Designing a nanobody against the RecR Toprim domain

The target is the Toprim domain of recombination protein RecR from Chloroflexus aurantiacus.

Target sequence: TKICVVEEPLDVLAIERTGAYRGLYHVLHGHIAPLEGIYREDLKIEELLARVRSEPVQEVILATNPNTEGEATAFLLLRDLAPLGVRVTRPARGLP

Starting nanobody, numbered sequentially rather than by an antibody scheme: EVQLLESGGGEVQPGGSLRLSCAASGFTFSKYMMHWYRQAPGKQREWVSTIFSDGLPLYASSVKGRFTISRDNAKNTLYLQMSSLRAEDTAVYYCAKDIRSGRELSLDYYWGQGTLVTVKP

Predicted complex (target, then binder):
Amino acid sequence: TKICVVEEPLDVLAIERTGAYRGLYHVLHGHIAPLEGIYREDLKIEELLARVRSEPVQEVILATNPNTEGEATAFLLLRDLAPLGVRVTRPARGLP
Amino acid sequence: EVQLLESGGGEVQPGGSLRLSCAASGFTFSKYMMHWYRQAPGKQREWVSTIFSDGLPLYASSVKGRFTISRDNAKNTLYLQMSSLRAEDTAVYYCAKDIRSGRELSLDYYWGQGTLVTVKP
Repeated sequence: TKICVVEEPLDVLAIERTGAYRGLYHVLHGHIAPLEGIYREDLKIEELLARVRSEPVQEVILATNPNTEGEATAFLLLRDLAPLGVRVTRPARGLP
Repeated sequence: EVQLLESGGGEVQPGGSLRLSCAASGFTFSKYMMHWYRQAPGKQREWVSTIFSDGLPLYASSVKGRFTISRDNAKNTLYLQMSSLRAEDTAVYYCAKDIRSGRELSLDYYWGQGTLVTVKP
């Protein structure tokens, strides 16, 4: 299975409207924002890790926003997910 | 060809400070996040800090508040200001840049040769 990770519930609707993805979602309810005091503990990261450990997850797609906070969130998730052996991807910017 | 060259390592007393530099070439430095890792004798390399293209920094908990990562995109140079150094900070410090292969992400990097930091008792 695949899990598409997004920052907010509305992002689920945006991706569903494209028709490009038919799989499960995980909503973090935020993004990393150190200057605003928002760190990994404030996001639904542990719940994602538990899902990946307990389910036959083949791929985690890090679809956080294409900005610095979204990249930071994706990087920290990659560090947590890579040791679990799951394939981790992110939508490519500037690639077809 | 990606090239990363660290400098600024040396010996320092506990509580002391050092500033590391990493000169980068062979890629568009300003477009990439850059990392510092370190490897103490007998241990695996561990993540220390990351800085994003716009300057947003992240730190491992063991160095937060003591180390400051920065970058100068005009000079293609990455820095690590280390202060309040402790014996456990003794390690070879490496500058790192992502290897990108399409949409798949990994923790594999291009690495520099490293610069040794020794905190003497």

All structures and outcomes here come from computation, and none has been measured in an experiment.

The first round makes p.Phe52Tyr/p.Leu56Phe in the binder's CDR2 loop, where Phe52 rests against Thr68, Glu71 and Ala72 of a target helix and Leu56 also touches Thr68. Does this variant weaken or strengthen the association? It weakens it, by prediction, so the starting design is kept. The variant cannot be placed reliably on the target. Both side chains grow, which suggests crowding, but neither change can be blamed alone.

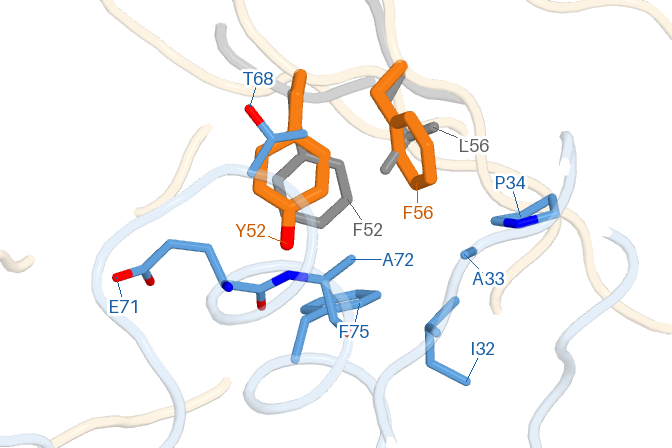
The p.Phe52Tyr/p.Leu56Phe changes, with old side chains in gray, new ones in orange, and target residues including Pro34, Thr68, Glu71 and Ala72 in blue. Throughout, dashed lines are the polar contacts of just the one model drawn; only those that persist from model to model count as bonds in the text.

In CDR3, binder Arg103 makes a backbone-to-backbone hydrogen bond with target Arg90, and binder Ser106 grazes target Leu78. What is the effect of p.Arg103Asp/p.Ser106Thr? It is favourable: predicted binding improves, and this becomes the best design so far. Both contacts persist, while binder Leu105 loses touch with target Thr89, so the contacts do not explain the gain. Removing a positive charge near Arg90 may help, as may a threonine that stiffens the loop.

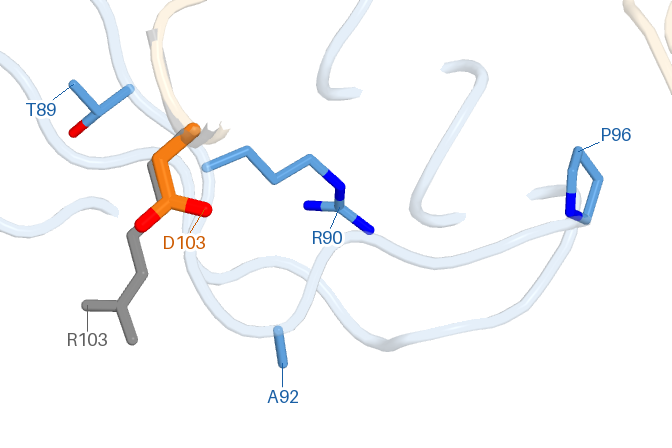
The p.Arg103Asp change beside target Thr89, Arg90, Ala92 and Pro96.

The binder's new Asp103 holds target Arg90 through the backbone. If the binder carried p.Asp103Tyr, would its binding get stronger? No, it is predicted to weaken instead, and Asp103 stays. Tyrosine keeps the hydrogen bond and adds contact with Pro91 and Ala92 in the target loop. Fitting a bulky ring there may cost more than the added contact returns.

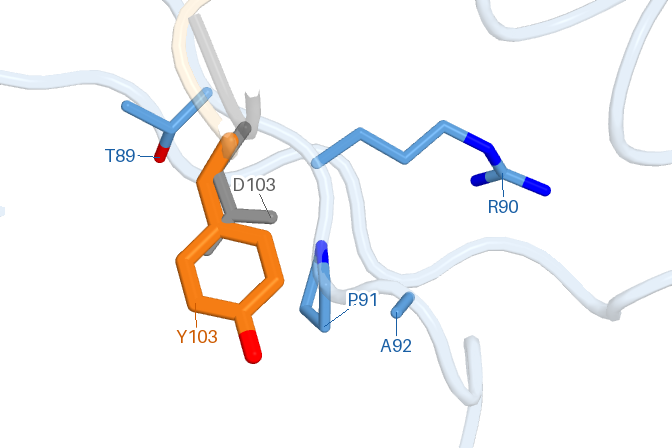
The p.Asp103Tyr change beside target Thr89, Arg90, Pro91 and Ala92.

Binder Glu104, in CDR3, lies against Arg87 on a target strand and forms a salt bridge with it. Does p.Glu104Asp weaken or strengthen the association? It does neither in the model, so Glu104 is retained. The shorter aspartate gives up the close packing but keeps the salt bridge, which suggests that charge matters more here than length.

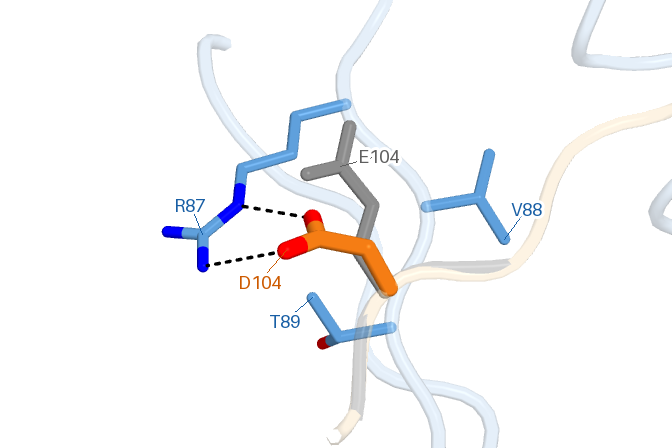
The p.Glu104Asp change with target Arg87, Val88 and Thr89.

In CDR2, binder Ser53 has no lasting contact with the target, while Asp54 sits against target Thr68 and hydrogen-bonds to it. How does p.Ser53Arg/p.Asp54Leu affect binding? Very unfavourably: predicted binding suffers badly, and the pair is dropped. No trustworthy bound arrangement emerges. A leucine side chain cannot hydrogen-bond to threonine, which is one plausible cause, though the large arginine may also disturb the loop.

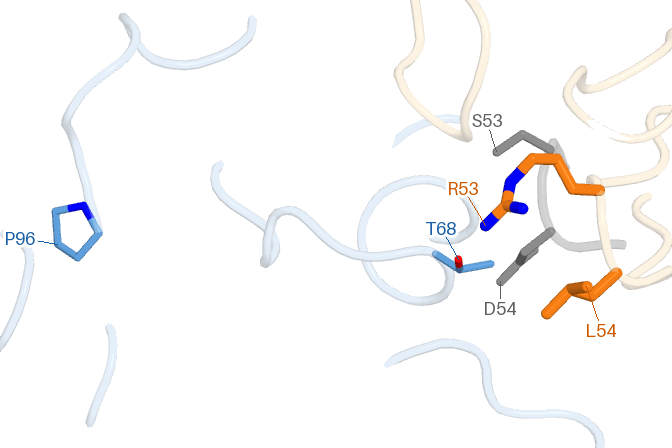
The p.Ser53Arg/p.Asp54Leu changes with target Thr68 and Pro96.

In the best design so far, CDR2 residue Leu56 touches both Pro34 in a target loop and Thr68 on the helix. Would p.Leu56Pro make binding stronger? No, it is expected to weaken, and leucine stays. Proline touches target Pro34 and Leu35 but leaves Thr68, and binder Asp54 also stops nestling against that threonine. The rigid proline probably reshapes CDR2 and loosens its hold on the helix.

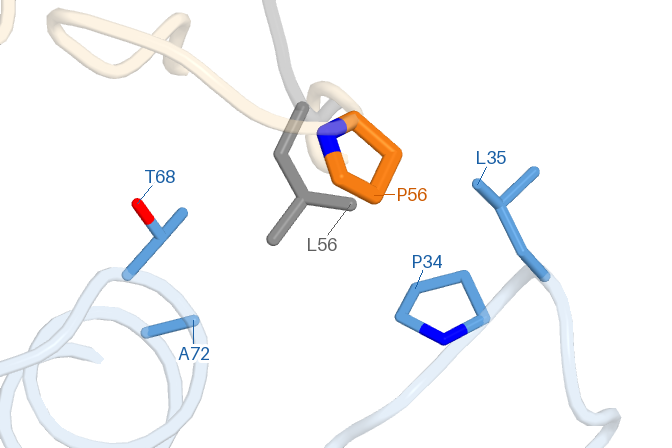
The p.Leu56Pro change among target Pro34, Leu35, Thr68 and Ala72.

The next round, p.Asp54Tyr/p.Glu104Phe, replaces the binder's hydrogen-bond partner for target Thr68 and its salt-bridge partner for target Arg87. Does this weaken or strengthen the association? It weakens it greatly, according to the prediction, and neither change is kept. The variant's position on the target is uncertain. Trading acidic groups for large rings probably sacrifices both polar links, though their shares of the loss cannot be separated.

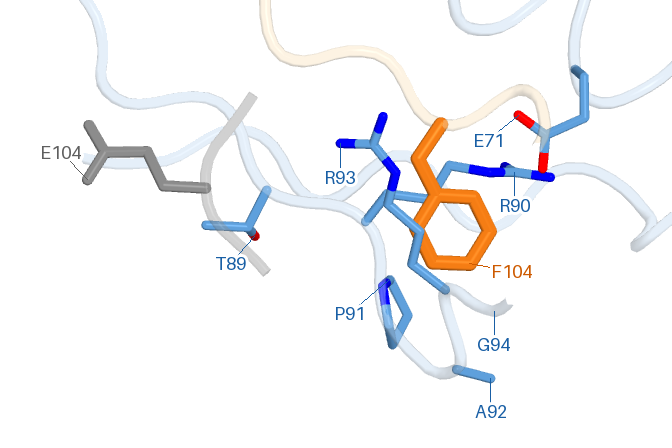
The p.Glu104Phe change, with the variant laid onto the earlier design's pose, near target residues including Glu71, Thr89, Arg90 and Arg93.

Binder Phe52 covers target Thr68, Glu71 and Ala72, while binder Thr106 only brushes target Leu78. What does p.Phe52Gly/p.Thr106Met do to binding? The computed effect is strongly unfavourable, and the variant is set aside. Gly52 makes no sustained contact, and Met106 touches Leu78 as lightly as threonine does. Losing the hydrophobic cover on the helix seems the likelier cause, although this round does not isolate it.

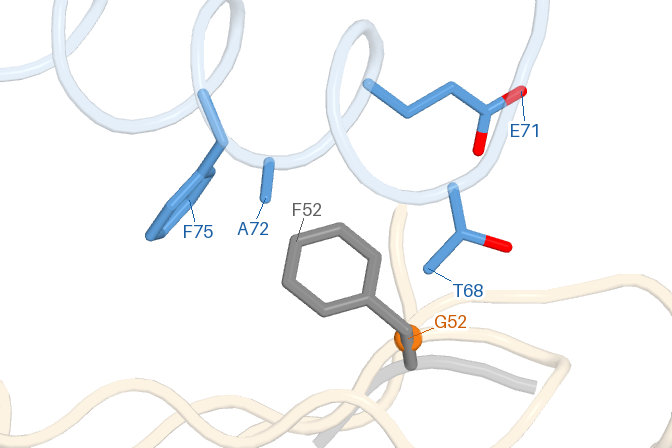
The p.Phe52Gly change facing target Thr68, Glu71, Ala72 and Phe75.

Binder Glu104 still leans on target Arg87 and pairs with its charge. If the binder carried p.Glu104Tyr alone, would it bind more strongly? No, modelled binding becomes far weaker, so glutamate remains. There is no dependable structure from which to read new contacts. Since aspartate is tolerated here, the missing negative charge is a reasonable explanation, perhaps compounded by the ring's bulk.

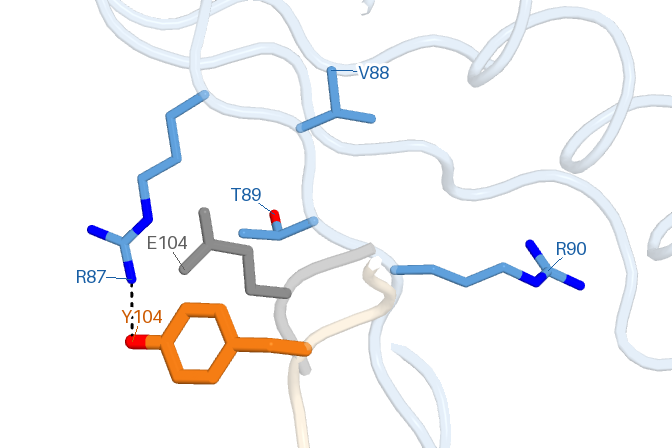
The p.Glu104Tyr change with target Arg87, Val88, Thr89 and Arg90.

Binder Leu105, in CDR3, touches target Leu78, Val88, Arg90 and Arg93 and shares a backbone hydrogen bond with Val88. Binder Phe52 lies over target Thr68, Glu71 and Ala72. Does p.Phe52Leu/p.Leu105Phe weaken or strengthen the association? It strengthens it in the prediction, and both changes join the best design so far.

Leu52 keeps the same helix partners. Phe105 keeps the backbone bond and contacts target Leu62, Ala74, Phe75, Leu78, Val88, Thr89 and Arg90, while binder Met33 in CDR1 now meets Phe75. The larger ring appears to fill a hydrophobic pocket between helix and strand, though the change at 52 may share the credit.

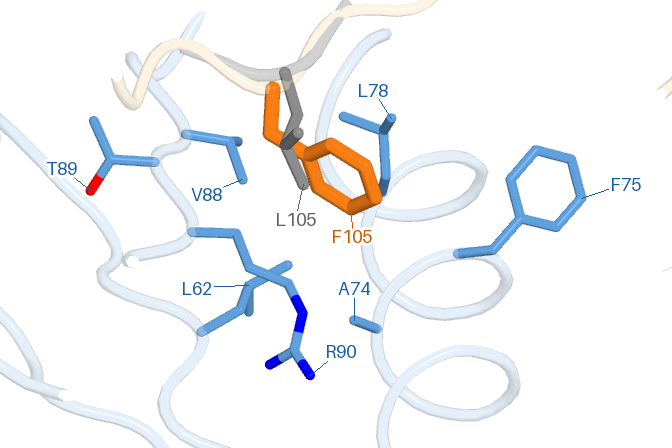
The p.Leu105Phe change among target Leu62, Ala74, Phe75, Leu78, Val88, Thr89 and Arg90.

Binder Gly55 sits in CDR2 without any regular contact with the target. What is the effect of p.Gly55Arg? It is neutral: predicted binding is essentially unaltered, and glycine is kept. Arginine finds no steady partner either, presumably because this position lies clear of the target.

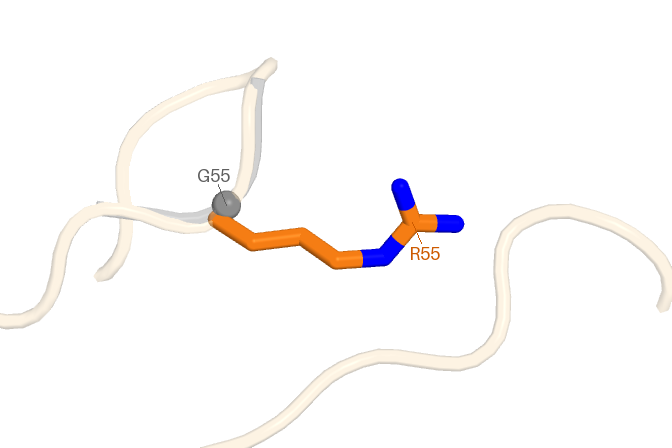
The p.Gly55Arg change, with no target residue close enough to be drawn.

Binder Leu56 touches target Pro34 and Thr68, and binder Leu107 in CDR3 rests on the helix at target Leu78, Arg79 and Ala82. Would p.Leu56Val/p.Leu107Arg give stronger binding? No, it is predicted to be much weaker, and both leucines stay. The model finds no convincing placement for this variant. Arginine at 107 would put a positive charge on a largely nonpolar patch beside Arg79, a likely penalty, and the shorter valine may lose contact too.

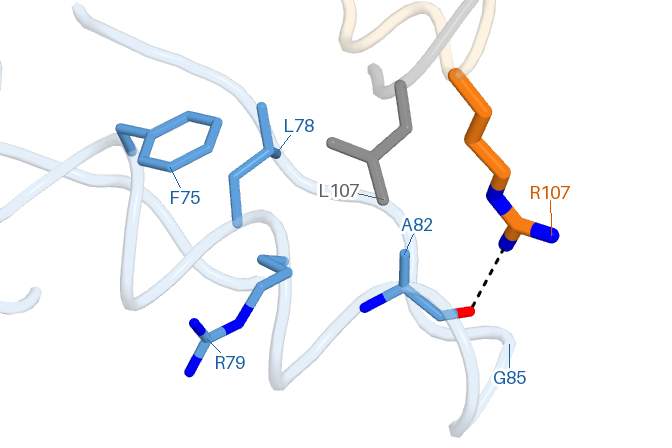
The p.Leu107Arg change near target Phe75, Leu78, Arg79 and Ala82.

Binder Tyr109, further along CDR3, makes only glancing contact with target Phe75. Does p.Tyr109Leu weaken or strengthen the association? It weakens it sharply in the model, so tyrosine is retained. Leu109 has no consistent target contact, but losing so light a touch hardly explains the size of the drop. The tyrosine may instead support the shape of CDR3.

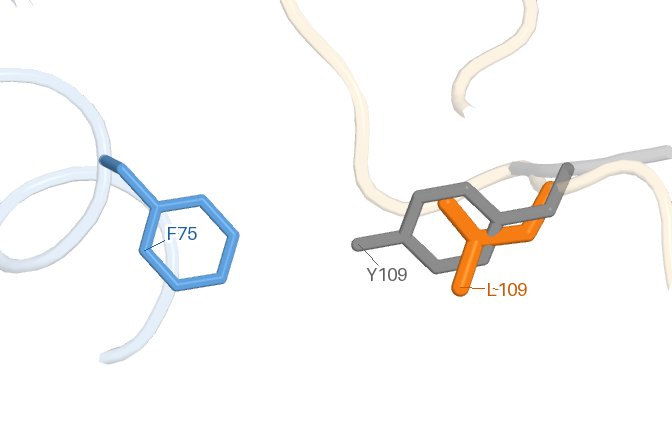
The p.Tyr109Leu change beside target Phe75.

Binder Asp103 is hydrogen-bonded, main chain to main chain, to target Arg90. How does p.Asp103Val affect binding? The effect is neutral, with computed binding about the same, and aspartate stays. Valine preserves the bond and touches target Thr89, while binder Glu104 loses its packing against target Arg87. A negative charge at 103 therefore seems unnecessary, as suits a position that works through its backbone.

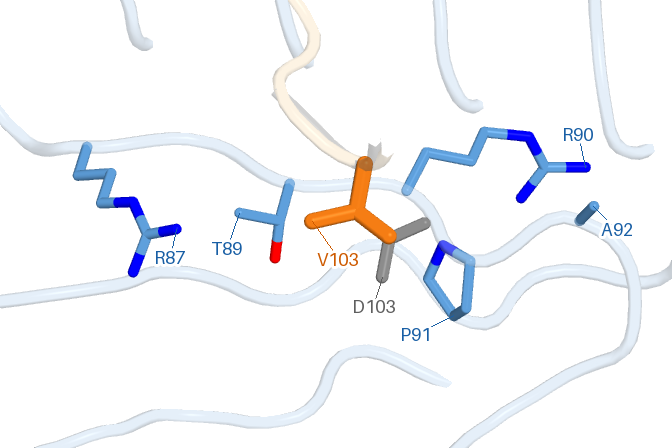
The p.Asp103Val change with target Arg87, Thr89, Arg90, Pro91 and Ala92.

Binder Asp98, near the start of CDR3, has no stable contact with the target. If the binder carried p.Asp98Glu, would its binding get stronger? Yes, it is predicted to, and the variant becomes the best design so far. Glu98 makes no stable target contact either, so the contacts offer no explanation. The longer side chain may help position the loop from within the nanobody.

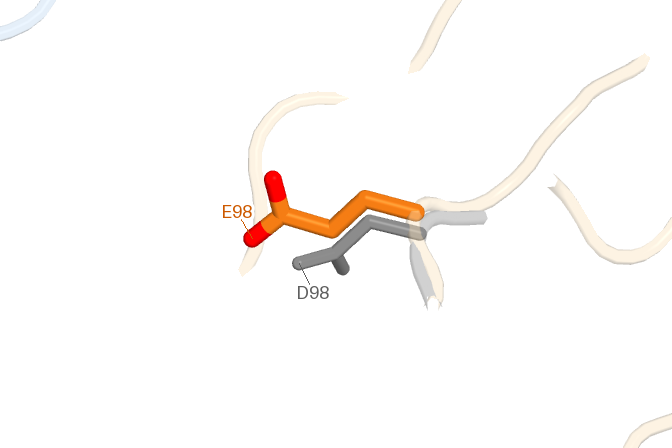
The p.Asp98Glu change, with no target residue near enough to show.

Binder Glu104 forms its salt bridge with target Arg87, and binder Thr106 skims target Leu78. What is the effect of p.Glu104Asn/p.Thr106Tyr? It is highly unfavourable: predicted binding falls steeply, and the pair is rejected. Asn104 hydrogen-bonds to Arg87, Tyr106 still only skims Leu78, and binder framework residue Trp47 gains contact with target Leu76. A neutral hydrogen bond seems a poor substitute for the charge pair, though the tyrosine may contribute to the loss.

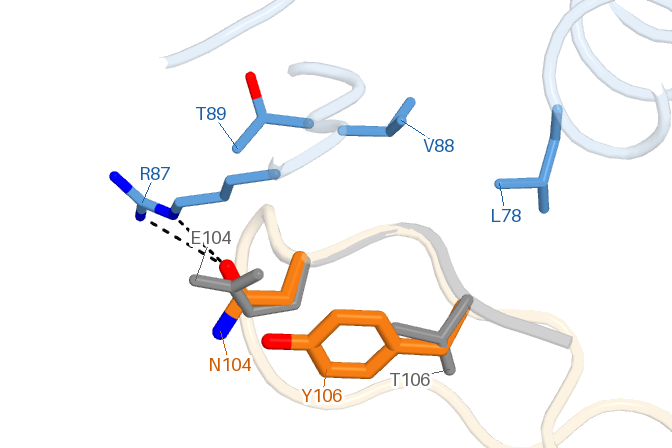
The p.Glu104Asn/p.Thr106Tyr changes with target Leu78, Arg87, Val88 and Thr89.

Another round makes p.Glu104Trp on its own, replacing the binder's salt-bridge partner for target Arg87. Does it weaken or strengthen the association? It weakens it severely, by prediction, and Glu104 stays. Tryptophan lies against Arg87 but cannot form a salt bridge. Together with the other changes at 104, this suggests that touching the arginine is not enough without an opposite charge.

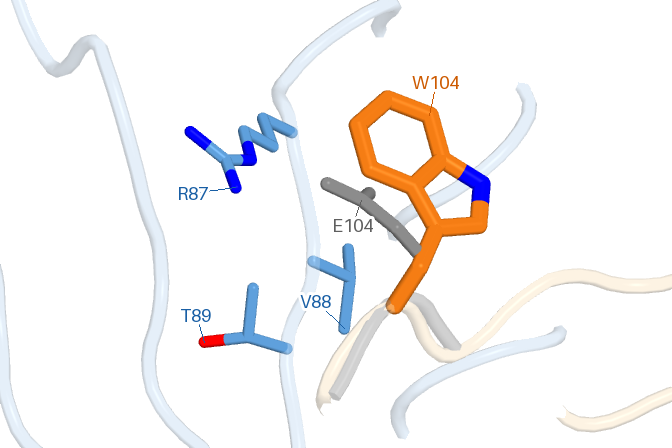
The p.Glu104Trp change beside target Arg87, Val88 and Thr89.

With Glu98 now in the binder, p.Gly55Arg comes up again, at a CDR2 glycine that still has no steady target partner. What does it do to binding this time? It is neutral: modelled binding is about the same, and the change is not adopted. Arginine again makes no lasting contact, consistent with a position outside the interface.

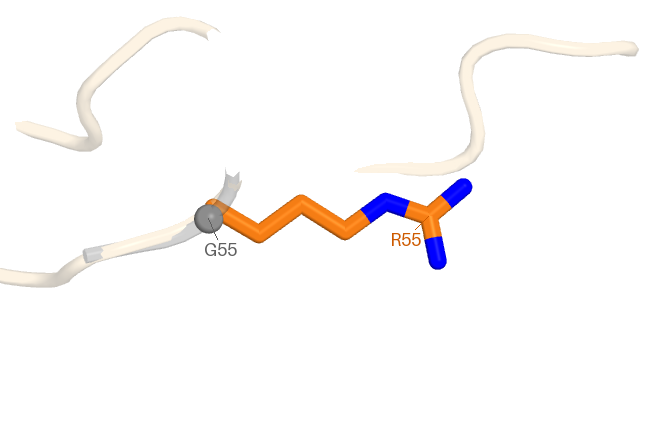
The p.Gly55Arg change, with no target residue within drawing distance.

The best design overall carries p.Phe52Leu/p.Asp98Glu/p.Arg103Asp/p.Leu105Phe/p.Ser106Thr. It is predicted to bind far better than the starting nanobody, and its interface is modelled with confidence.

Its sequence is: EVQLLESGGGEVQPGGSLRLSCAASGFTFSKYMMHWYRQAPGKQREWVSTILSDGLPLYASSVKGRFTISRDNAKNTLYLQMSSLRAEDTAVYYCAKEIRSGDEFTLDYYWGQGTLVTVKP

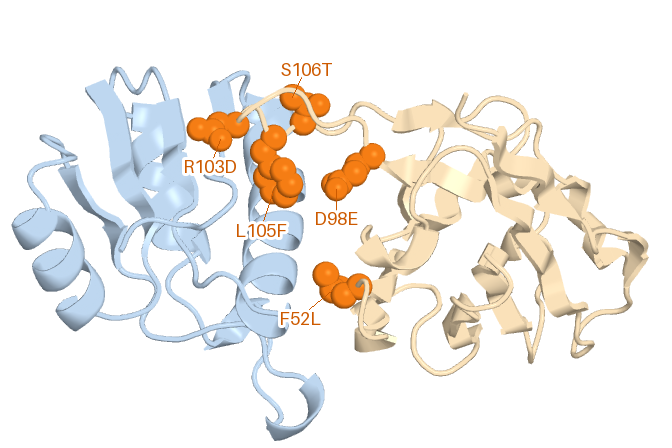
The whole final complex, with the target in pale blue, the binder in pale orange, and side chains that differ from the start as orange spheres.

What does this target want from a binder? The predictions favour a CDR3 that runs along the target's strand and adjoining loop, with backbone hydrogen bonds from binder 105 to target Val88 and from binder 103 to target Arg90, whose backbone also bonds to binder Arg100. They favour an acidic side chain at 104 for target Arg87, a large hydrophobic one such as phenylalanine at 105 between helix and strand, and leucine at 107 against target Leu78, Arg79 and Ala82. A compact aspartate or valine suits 103. Glutamate at 98 and tyrosine at 109 are also preferred, perhaps for shaping the loop.

Along the helix, the favoured design surrounds target Phe75 with binder Met33, His35, Trp47, Thr50 and Phe105. In CDR2 it has leucines at 52, 56 and 58, which together cover target Pro34, Thr68, Glu71, Ala72 and Leu76, and an aspartate at 54 to hydrogen-bond with Thr68.

The predictions argue against an uncharged residue at binder position 104, tyrosine at 103, proline at 56 and leucine at 109. With less certainty, because these changes come only in pairs, they also discourage glycine or tyrosine at 52, phenylalanine or valine at 56, replacing Asp54 with leucine or tyrosine, and arginine at 107.